Researcher: The target is an archaeal phosphoglycerate mutase.

Target sequence: MSASVDAEALVYTDGASRGNPGPCAYAFLIIRGDEVVARRSEYLGRCTNNEAEYTAVARAMEEALRLGIRRIRVHSDSRLVISQLTGRWRVKDPRMRALSSRIKELASKFEVVEFVNVPREDPLIRAADHMCNRTLDEVAGDFIV

Starting minibinder: QNEELEDVIVEFEKDGNTYRLRFSGTFTLEEIIMISAAVFGSEPEYINFINPKTKRVRFVPVR

Predicted complex (target, then binder):
Amino acid sequence: MSASVDAEALVYTDGASRGNPGPCAYAFLIIRGDEVVARRSEYLGRCTNNEAEYTAVARAMEEALRLGIRRIRVHSDSRLVISQLTGRWRVKDPRMRALSSRIKELASKFEVVEFVNVPREDPLIRAADHMCNRTLDEVAGDFIV
Amino acid sequence: QNEELEDVIVEFEKDGNTYRLRFSGTFTLEEIIMISAAVFGSEPEYINFINPKTKRVRFVPVR
Repeated sequence: MSASVDAEALVYTDGASRGNPGPCAYAFLIIRGDEVVARRSEYLGRCTNNEAEYTAVARAMEEALRLGIRRIRVHSDSRLVISQLTGRWRVKDPRMRALSSRIKELASKFEVVEFVNVPREDPLIRAADHMCNRTLDEVAGDFIV
Repeated sequence: QNEELEDVIVEFEKDGNTYRLRFSGTFTLEEIIMISAAVFGSEPEYINFINPKTKRVRFVPVR
């Protein structure tokens, strides 16, 4: 138990939109050892799917820092976002460039940050996706009343 | 399964072993089951939910 004080936290993120652009949400989970230390899912208003995916990563990293976590591995099923964050692909869209720059600024405050692309079938990515969809469903239900 | 639970500990037993996962903050029952199954690597037949403040235990079957 005490050996896990500096353990790497595992972060799982997802962004979703209903339309591109359309109603958006993000979600994340932060897990360290045998504890789910944080989860969040929020409606973003209207945005593109890529904006939601980037936002999920940024918001998860901000929460990790608030919790005093300095070693993280960030998992996303967005090949584009992960490839852009790891420098494999150029970021041309100004909004994506701004979000990418914010994430790089946040990363400088960590001791270790890894960005990993995982399949959409990853069970924890599916959990984050479920949280996104629940958030979007709740917003849709509010307008139907 | 849309019930929200705060600061629960879940555990289940399989093959004589007890597995535990602590959830900090608020989660729905469905999220807890889903995340627990993902973390434990298998779908148990049931999960015991432990409220760490009241020590109440609730048995929840999982399929």

Modeller: All structures and outcomes here are predictions, not measurements, and real binding may differ.

Researcher: What does p.Thr28Tyr, in the binder's fourth strand, do?

Modeller: Predicted binding is stronger, and this becomes the parent sequence for the next step. Threonine only grazes target Arg134, whereas tyrosine rests against it, probably because the broad ring offers more surface to the long arginine side chain.

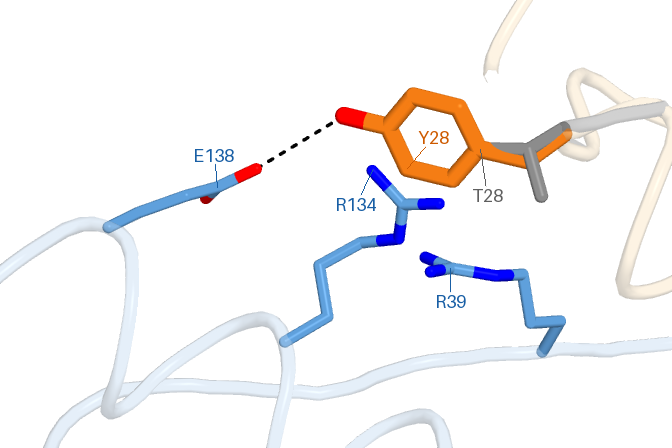
Binder p.Thr28Tyr, with the old side chain gray, the new one orange, and target Arg39, Arg134 and Glu138 blue. The close-ups each come from a single predicted structure, whose polar contacts are dashed; the text goes by what most predictions agree on, which may be fewer bonds.

Researcher: And p.Met34Phe, in the first helix?

Modeller: It scores below the parent, so methionine stays. Methionine lies against target Ala127 and His130, while phenylalanine keeps only His130. A flexible chain may follow this helical surface better than a rigid ring.

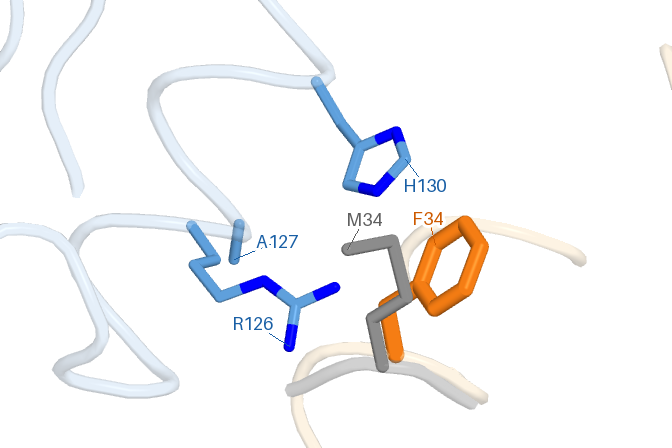
Binder p.Met34Phe with target Arg126, Ala127 and His130.

Researcher: What about p.Ser24Glu in the third strand, with p.Ile35Leu and p.Val39Phe in the helix?

Modeller: The combination is strongly disfavored by the calculation and is dropped. In the parent, Ser24 hydrogen-bonds to target Glu35, Ile35 meets target Leu29 and Leu124, and Val39 skims target Ile31 and Leu124. The variant cannot be placed reliably. Repulsion from Glu35 or crowding along the helix is plausible, but no substitution is isolated.

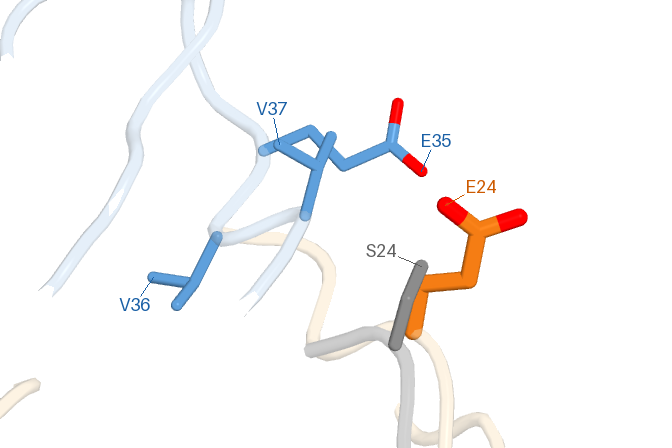
Binder p.Ser24Glu with target Glu35, Val36 and Val37.

Researcher: How does p.Ala38Gln, in the same helix, fare?

Modeller: Predicted binding is much weaker, so alanine remains. Its methyl group nestles against target Pro123 and Leu124. With glutamine there is no trustworthy bound arrangement, suggesting too little room for a longer, polar side chain.

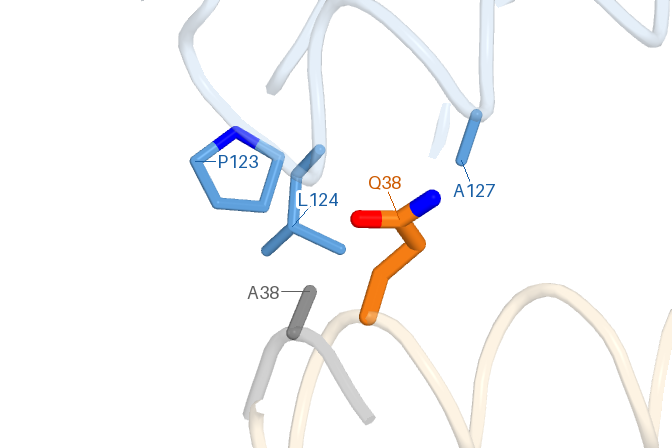
Binder p.Ala38Gln with target Pro123, Leu124 and Ala127.

Researcher: What happens with p.Ser24Leu?

Modeller: It scores level with the parent and is not adopted. Leucine gives up serine's hydrogen bond to target Glu35 but keeps the backbone pairing with target Val36 and the contact with Val37. That side-chain bond appears dispensable.

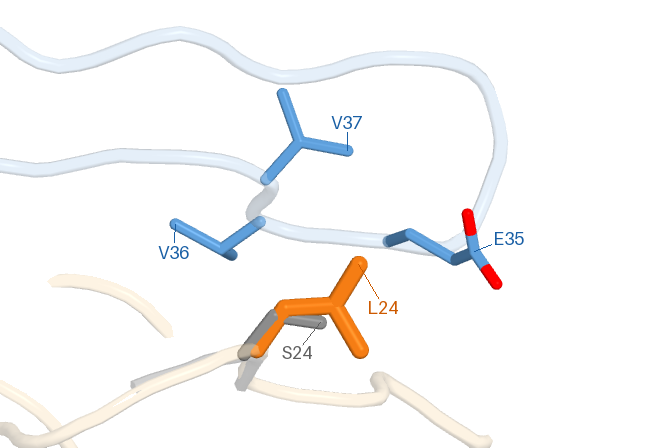
Binder p.Ser24Leu with target Glu35, Val36 and Val37.

Researcher: And p.Asn2Phe in the N-terminal loop, together with p.Glu30Asp and p.Glu31Lys in the helix?

Modeller: This is a far poorer predicted binder, and the parent stands. There, Asn2 hydrogen-bonds to target Arg134, Glu30 engages target His130 and Arg134, and Glu31 forms a salt bridge with target Arg39. The variant has no dependable placement. Putting a positive lysine near Arg39 could be responsible, though the other substitutions may contribute.

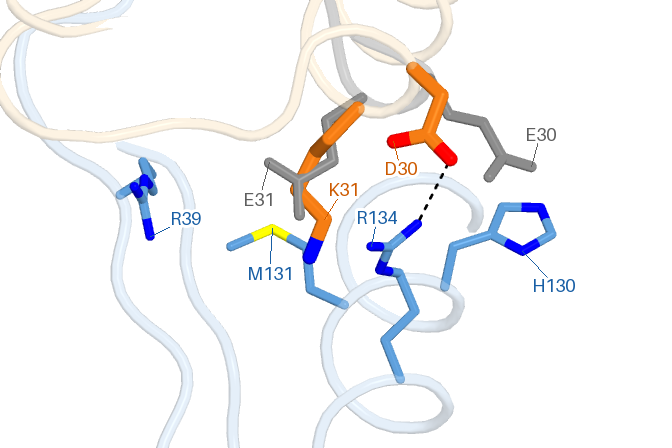
Binder p.Glu31Lys and p.Glu30Asp with target Arg39, His130, Met131 and Arg134.

Researcher: What does p.Phe49Ile do in the fifth strand?

Modeller: The variant is predicted to bind more tightly and becomes the parent sequence. Neither side chain makes lasting contact with the target. Elsewhere, binder Gln1 gains a backbone hydrogen bond to target Arg134, and binder Val39 settles against target Leu124, so the effect may be indirect.

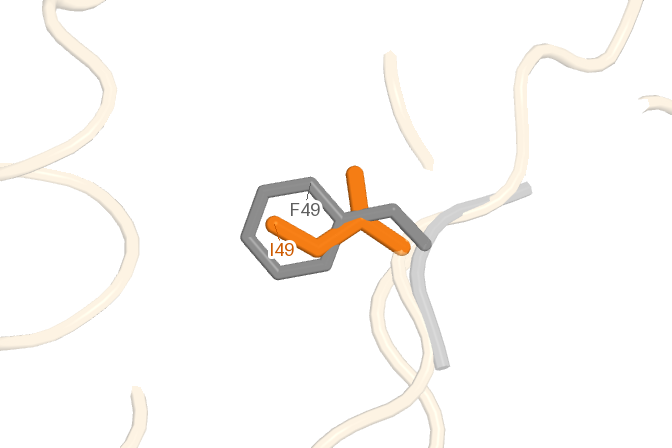
Binder p.Phe49Ile, with no target residue near enough to draw.

Researcher: Suppose threonine returns, through p.Tyr28Thr?

Modeller: Predicted binding is weaker, so tyrosine is kept. Contact with target Arg134 fades, and that arginine also loses its hydrogen bond with binder Gln1 and its salt bridge with binder Glu30. The ring may help position it for those partners.

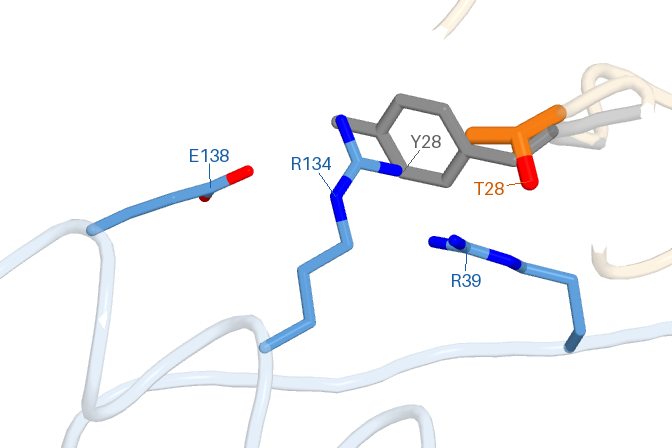
Binder p.Tyr28Thr with target Arg39, Arg134 and Glu138.

Researcher: How about p.Leu21Arg, in the third strand?

Modeller: It scores far below the parent and is discarded. Like leucine, arginine lies along target Asp34, Glu35 and Val36, and it adds a hydrogen bond to the backbone of target Gly33. The contacts do not explain the drop, although partly burying a charge could be costly.

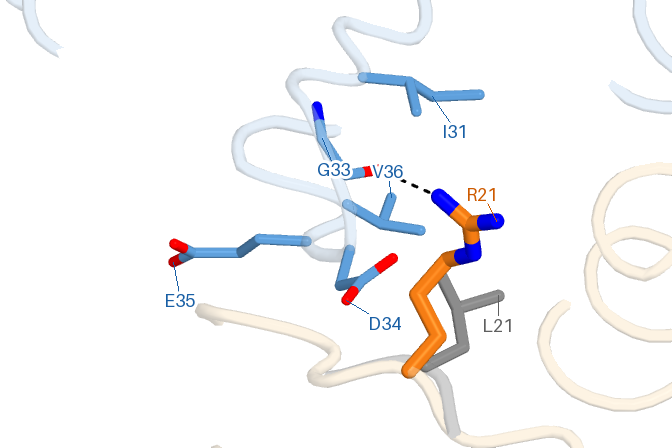
Binder p.Leu21Arg with target Ile31, Gly33, Asp34, Glu35 and Val36.

Researcher: And p.Ala38Trp?

Modeller: It is predicted to bind much more weakly, and alanine again stays. The fit against target Pro123 and Leu124 gives way to an uncertain complex. Since polar glutamine and aromatic tryptophan fare alike, size is the likely problem.

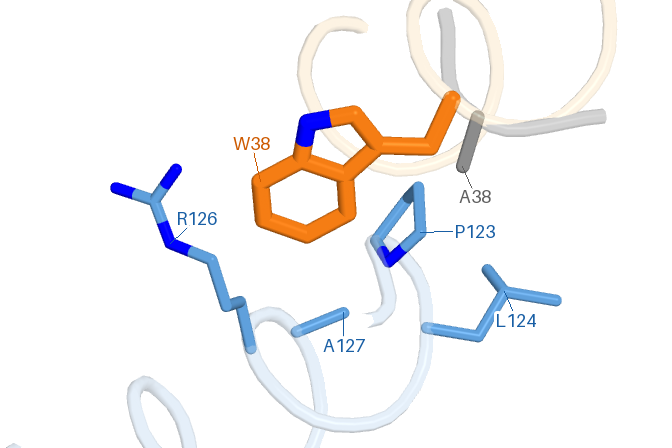
Binder p.Ala38Trp with target Pro123, Leu124, Arg126 and Ala127.

Researcher: This step combines p.Arg22His and p.Ser24Leu in the third strand with p.Phe59Arg in the sixth. What results?

Modeller: The set is favored by the calculation, and all three enter the parent sequence. His22 keeps the backbone hydrogen bonds to target Asp34 and Val36, and leans on Asp34 as well as Glu35. Leu24 trades a hydrogen bond to target Glu35 for packing against it. Binder position 59 has no persistent contact before or after. Leu24 alone makes little difference in the earlier step, so the gain may come from the others or from the combination.

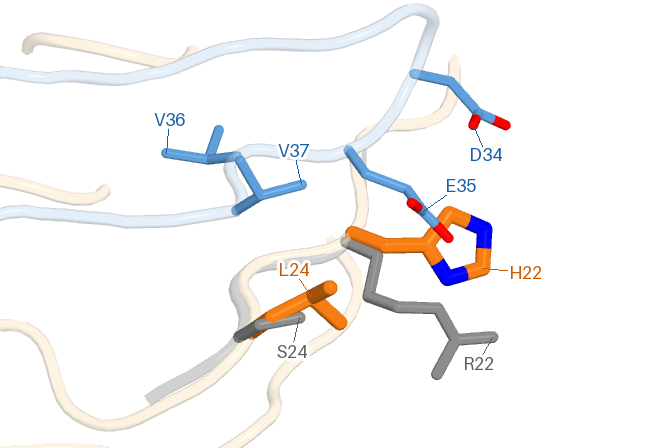
Binder p.Arg22His and p.Ser24Leu with target Asp34, Glu35, Val36 and Val37.

Researcher: What does p.Tyr28Asp give?

Modeller: A poorer predicted binder, so Tyr28 remains. Aspartate still touches target Arg134 and even forms a salt bridge with it. However, binder Asn2 loses its hydrogen bond to that arginine, and binder Val39 loses its packing with target Leu124. A charge pair apparently cannot replace the ring.

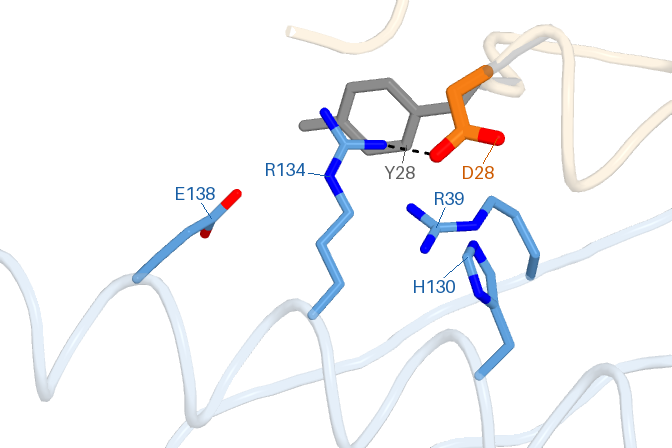
Binder p.Tyr28Asp with target Arg39, His130, Arg134 and Glu138.

Researcher: And p.His22Ile, with p.Thr26Tyr and p.Phe27Lys in the fourth strand?

Modeller: Predicted binding is far weaker, and none is kept. Ile22 preserves the backbone pairing but no longer packs against target Asp34, and Tyr26 loses threonine's faint contact with target Arg39. Phe27 covers target Val36 and Arg39, whereas lysine hardly reaches Arg39. Exchanging that ring for a positive charge near arginine is a plausible cause, but it is not tested alone.

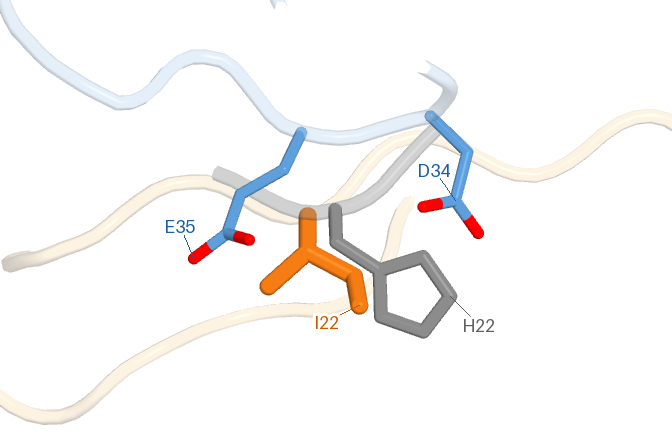
Binder p.His22Ile with target Asp34 and Glu35.

Researcher: How does p.Phe23His, in the third strand, compare?

Modeller: It scores below the parent, which keeps phenylalanine. Both rings touch target Val36, so the contacts do not account for the difference. The smaller, more polar histidine may suit this hydrophobic neighbor less well.

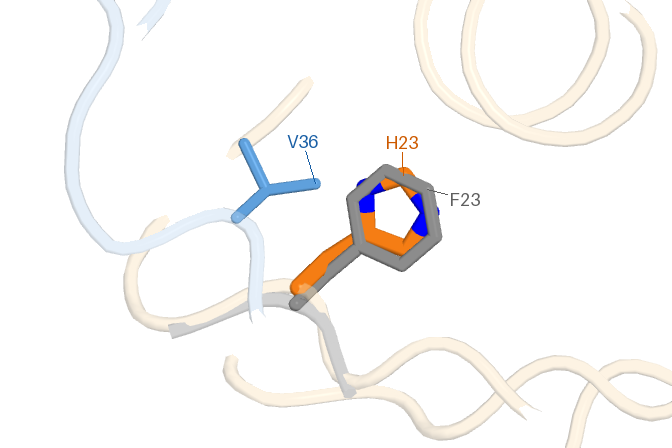
Binder p.Phe23His with target Val36.

Researcher: What about p.Asn2Ser?

Modeller: Predicted binding is essentially unchanged, and the parent stands. Asparagine's hydrogen bond to target Arg134 dwindles to a glancing contact with the shorter serine, which suggests that this bond contributes little by itself.

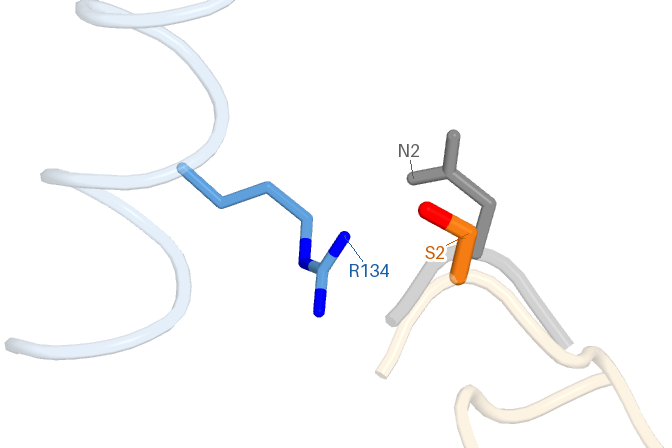
Binder p.Asn2Ser with target Arg134.

Researcher: And p.Thr18Ile, in the third strand, along with p.Leu24Ser and p.Tyr28Thr?

Modeller: Together they are heavily disfavored by the calculation and are set aside. Binder position 18 has no stable target contact either way. Ser24 regains the hydrogen bond to target Glu35, and Thr28 here still lies against target Arg134. Losing tyrosine probably contributes, as it does alone, but the contacts leave the size of the drop unexplained.

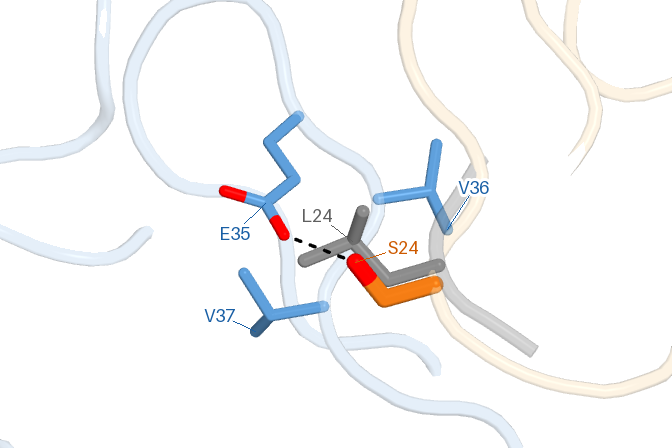
Binder p.Leu24Ser with target Glu35, Val36 and Val37.

Researcher: What follows from p.Phe12Arg, in the second strand, with p.His22Arg and p.Leu24Ile?

Modeller: The variant scores about the same as the parent and is not carried forward. Neither residue at binder position 12 engages the target consistently. Arg22 and Ile24 lose packing with target Asp34 and Glu35, respectively, but their backbone hydrogen bonds persist, which may explain the tolerance.

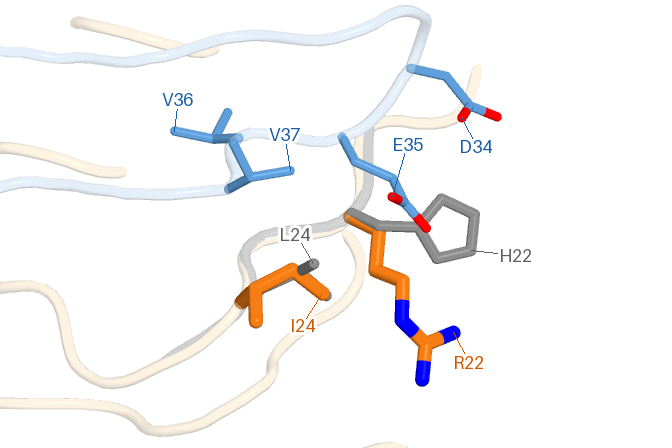
Binder p.His22Arg and p.Leu24Ile with target Asp34, Glu35, Val36 and Val37.

Researcher: And p.Phe23Ile?

Modeller: It is predicted to bind far more weakly, so Phe23 stays. Isoleucine still meets target Val36, but binder Leu24, Glu31 and Val39 lose packing with target Glu35, Arg39 and Leu124, respectively. Taken with histidine, this suggests that a large, nonpolar ring supports the surrounding interface.

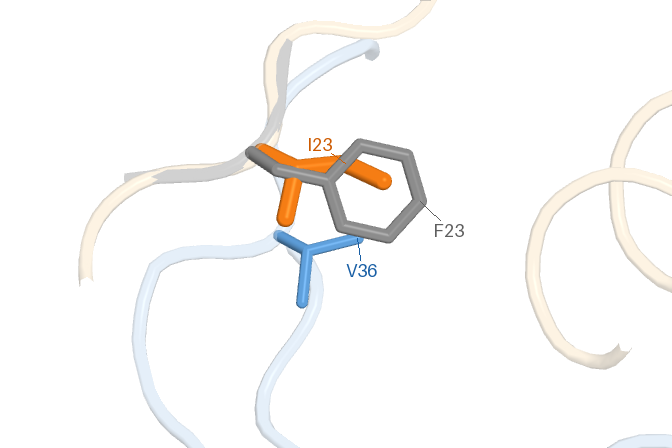
Binder p.Phe23Ile with target Val36.

Researcher: What does p.Gln1Leu do at the N-terminus?

Modeller: It is a comparable predicted binder, and glutamine is retained. The backbone hydrogen bond to target Arg134 becomes a marginal contact, so this terminal interaction seems to matter little.

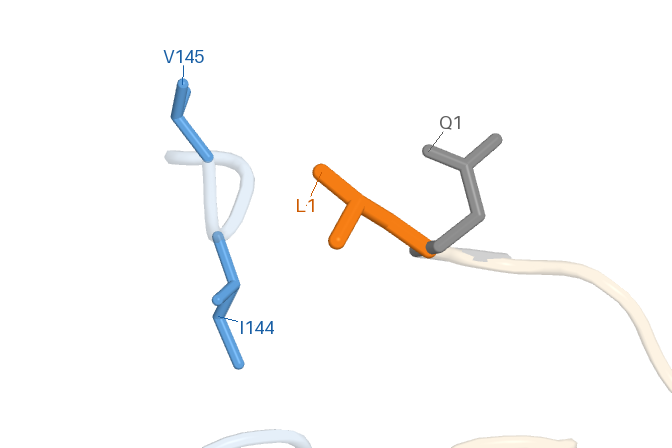
Binder p.Gln1Leu with target Ile144 and Val145.

Researcher: Which design is best overall?

Modeller: The one carrying p.Arg22His, p.Ser24Leu, p.Thr28Tyr, p.Phe49Ile and p.Phe59Arg. Its predicted binding is much stronger than that of the start, and its interface is modelled with confidence.

Its sequence: QNEELEDVIVEFEKDGNTYRLHFLGTFYLEEIIMISAAVFGSEPEYINIINPKTKRVRRVPVR

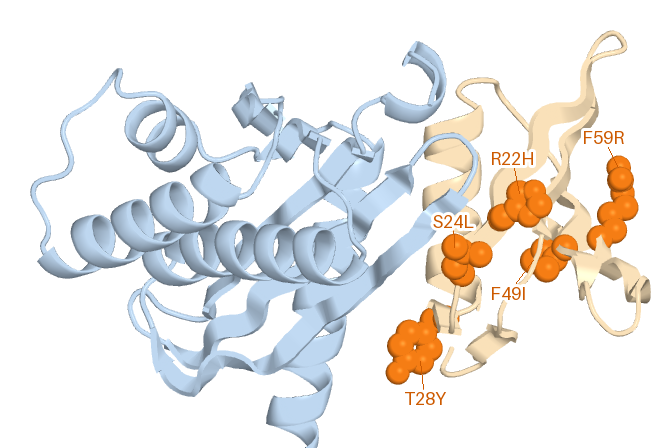
The whole final complex, with the target pale blue, the binder pale orange, and side chains that differ from the start as orange spheres.

Researcher: What does this target want from a binder?

Modeller: The predictions favor a binder strand whose backbone, at positions 22 and 24, pairs with target Asp34 and Val36. Those two side chains can vary somewhat, while the nonpolar group around target Val36 appears more demanding. It consists of binder Leu21, Phe23 and, on less direct evidence, Phe27.

Along the binder helix, the calculations prefer flexible Met34 against target Ala127 and His130, and small Ala38 against target Pro123 and Leu124. The best design also retains aliphatic Ile35 and Val39 beside target Leu124, and acidic Glu30 and Glu31 facing target His130 and Arg39, although these four are only varied in combinations. At binder position 28, tyrosine is the favored partner for target Arg134, and away from the contact surface Ile49 is preferred to phenylalanine.

The predictions argue against bulk at binder position 38, a phenyl ring at 34, arginine at 21, and replacing Phe23 or Tyr28. More tentatively, they disfavor lysine near target Arg39. An added hydrogen bond or salt bridge does not improve predicted binding when it comes at the cost of binder Leu21 or Tyr28.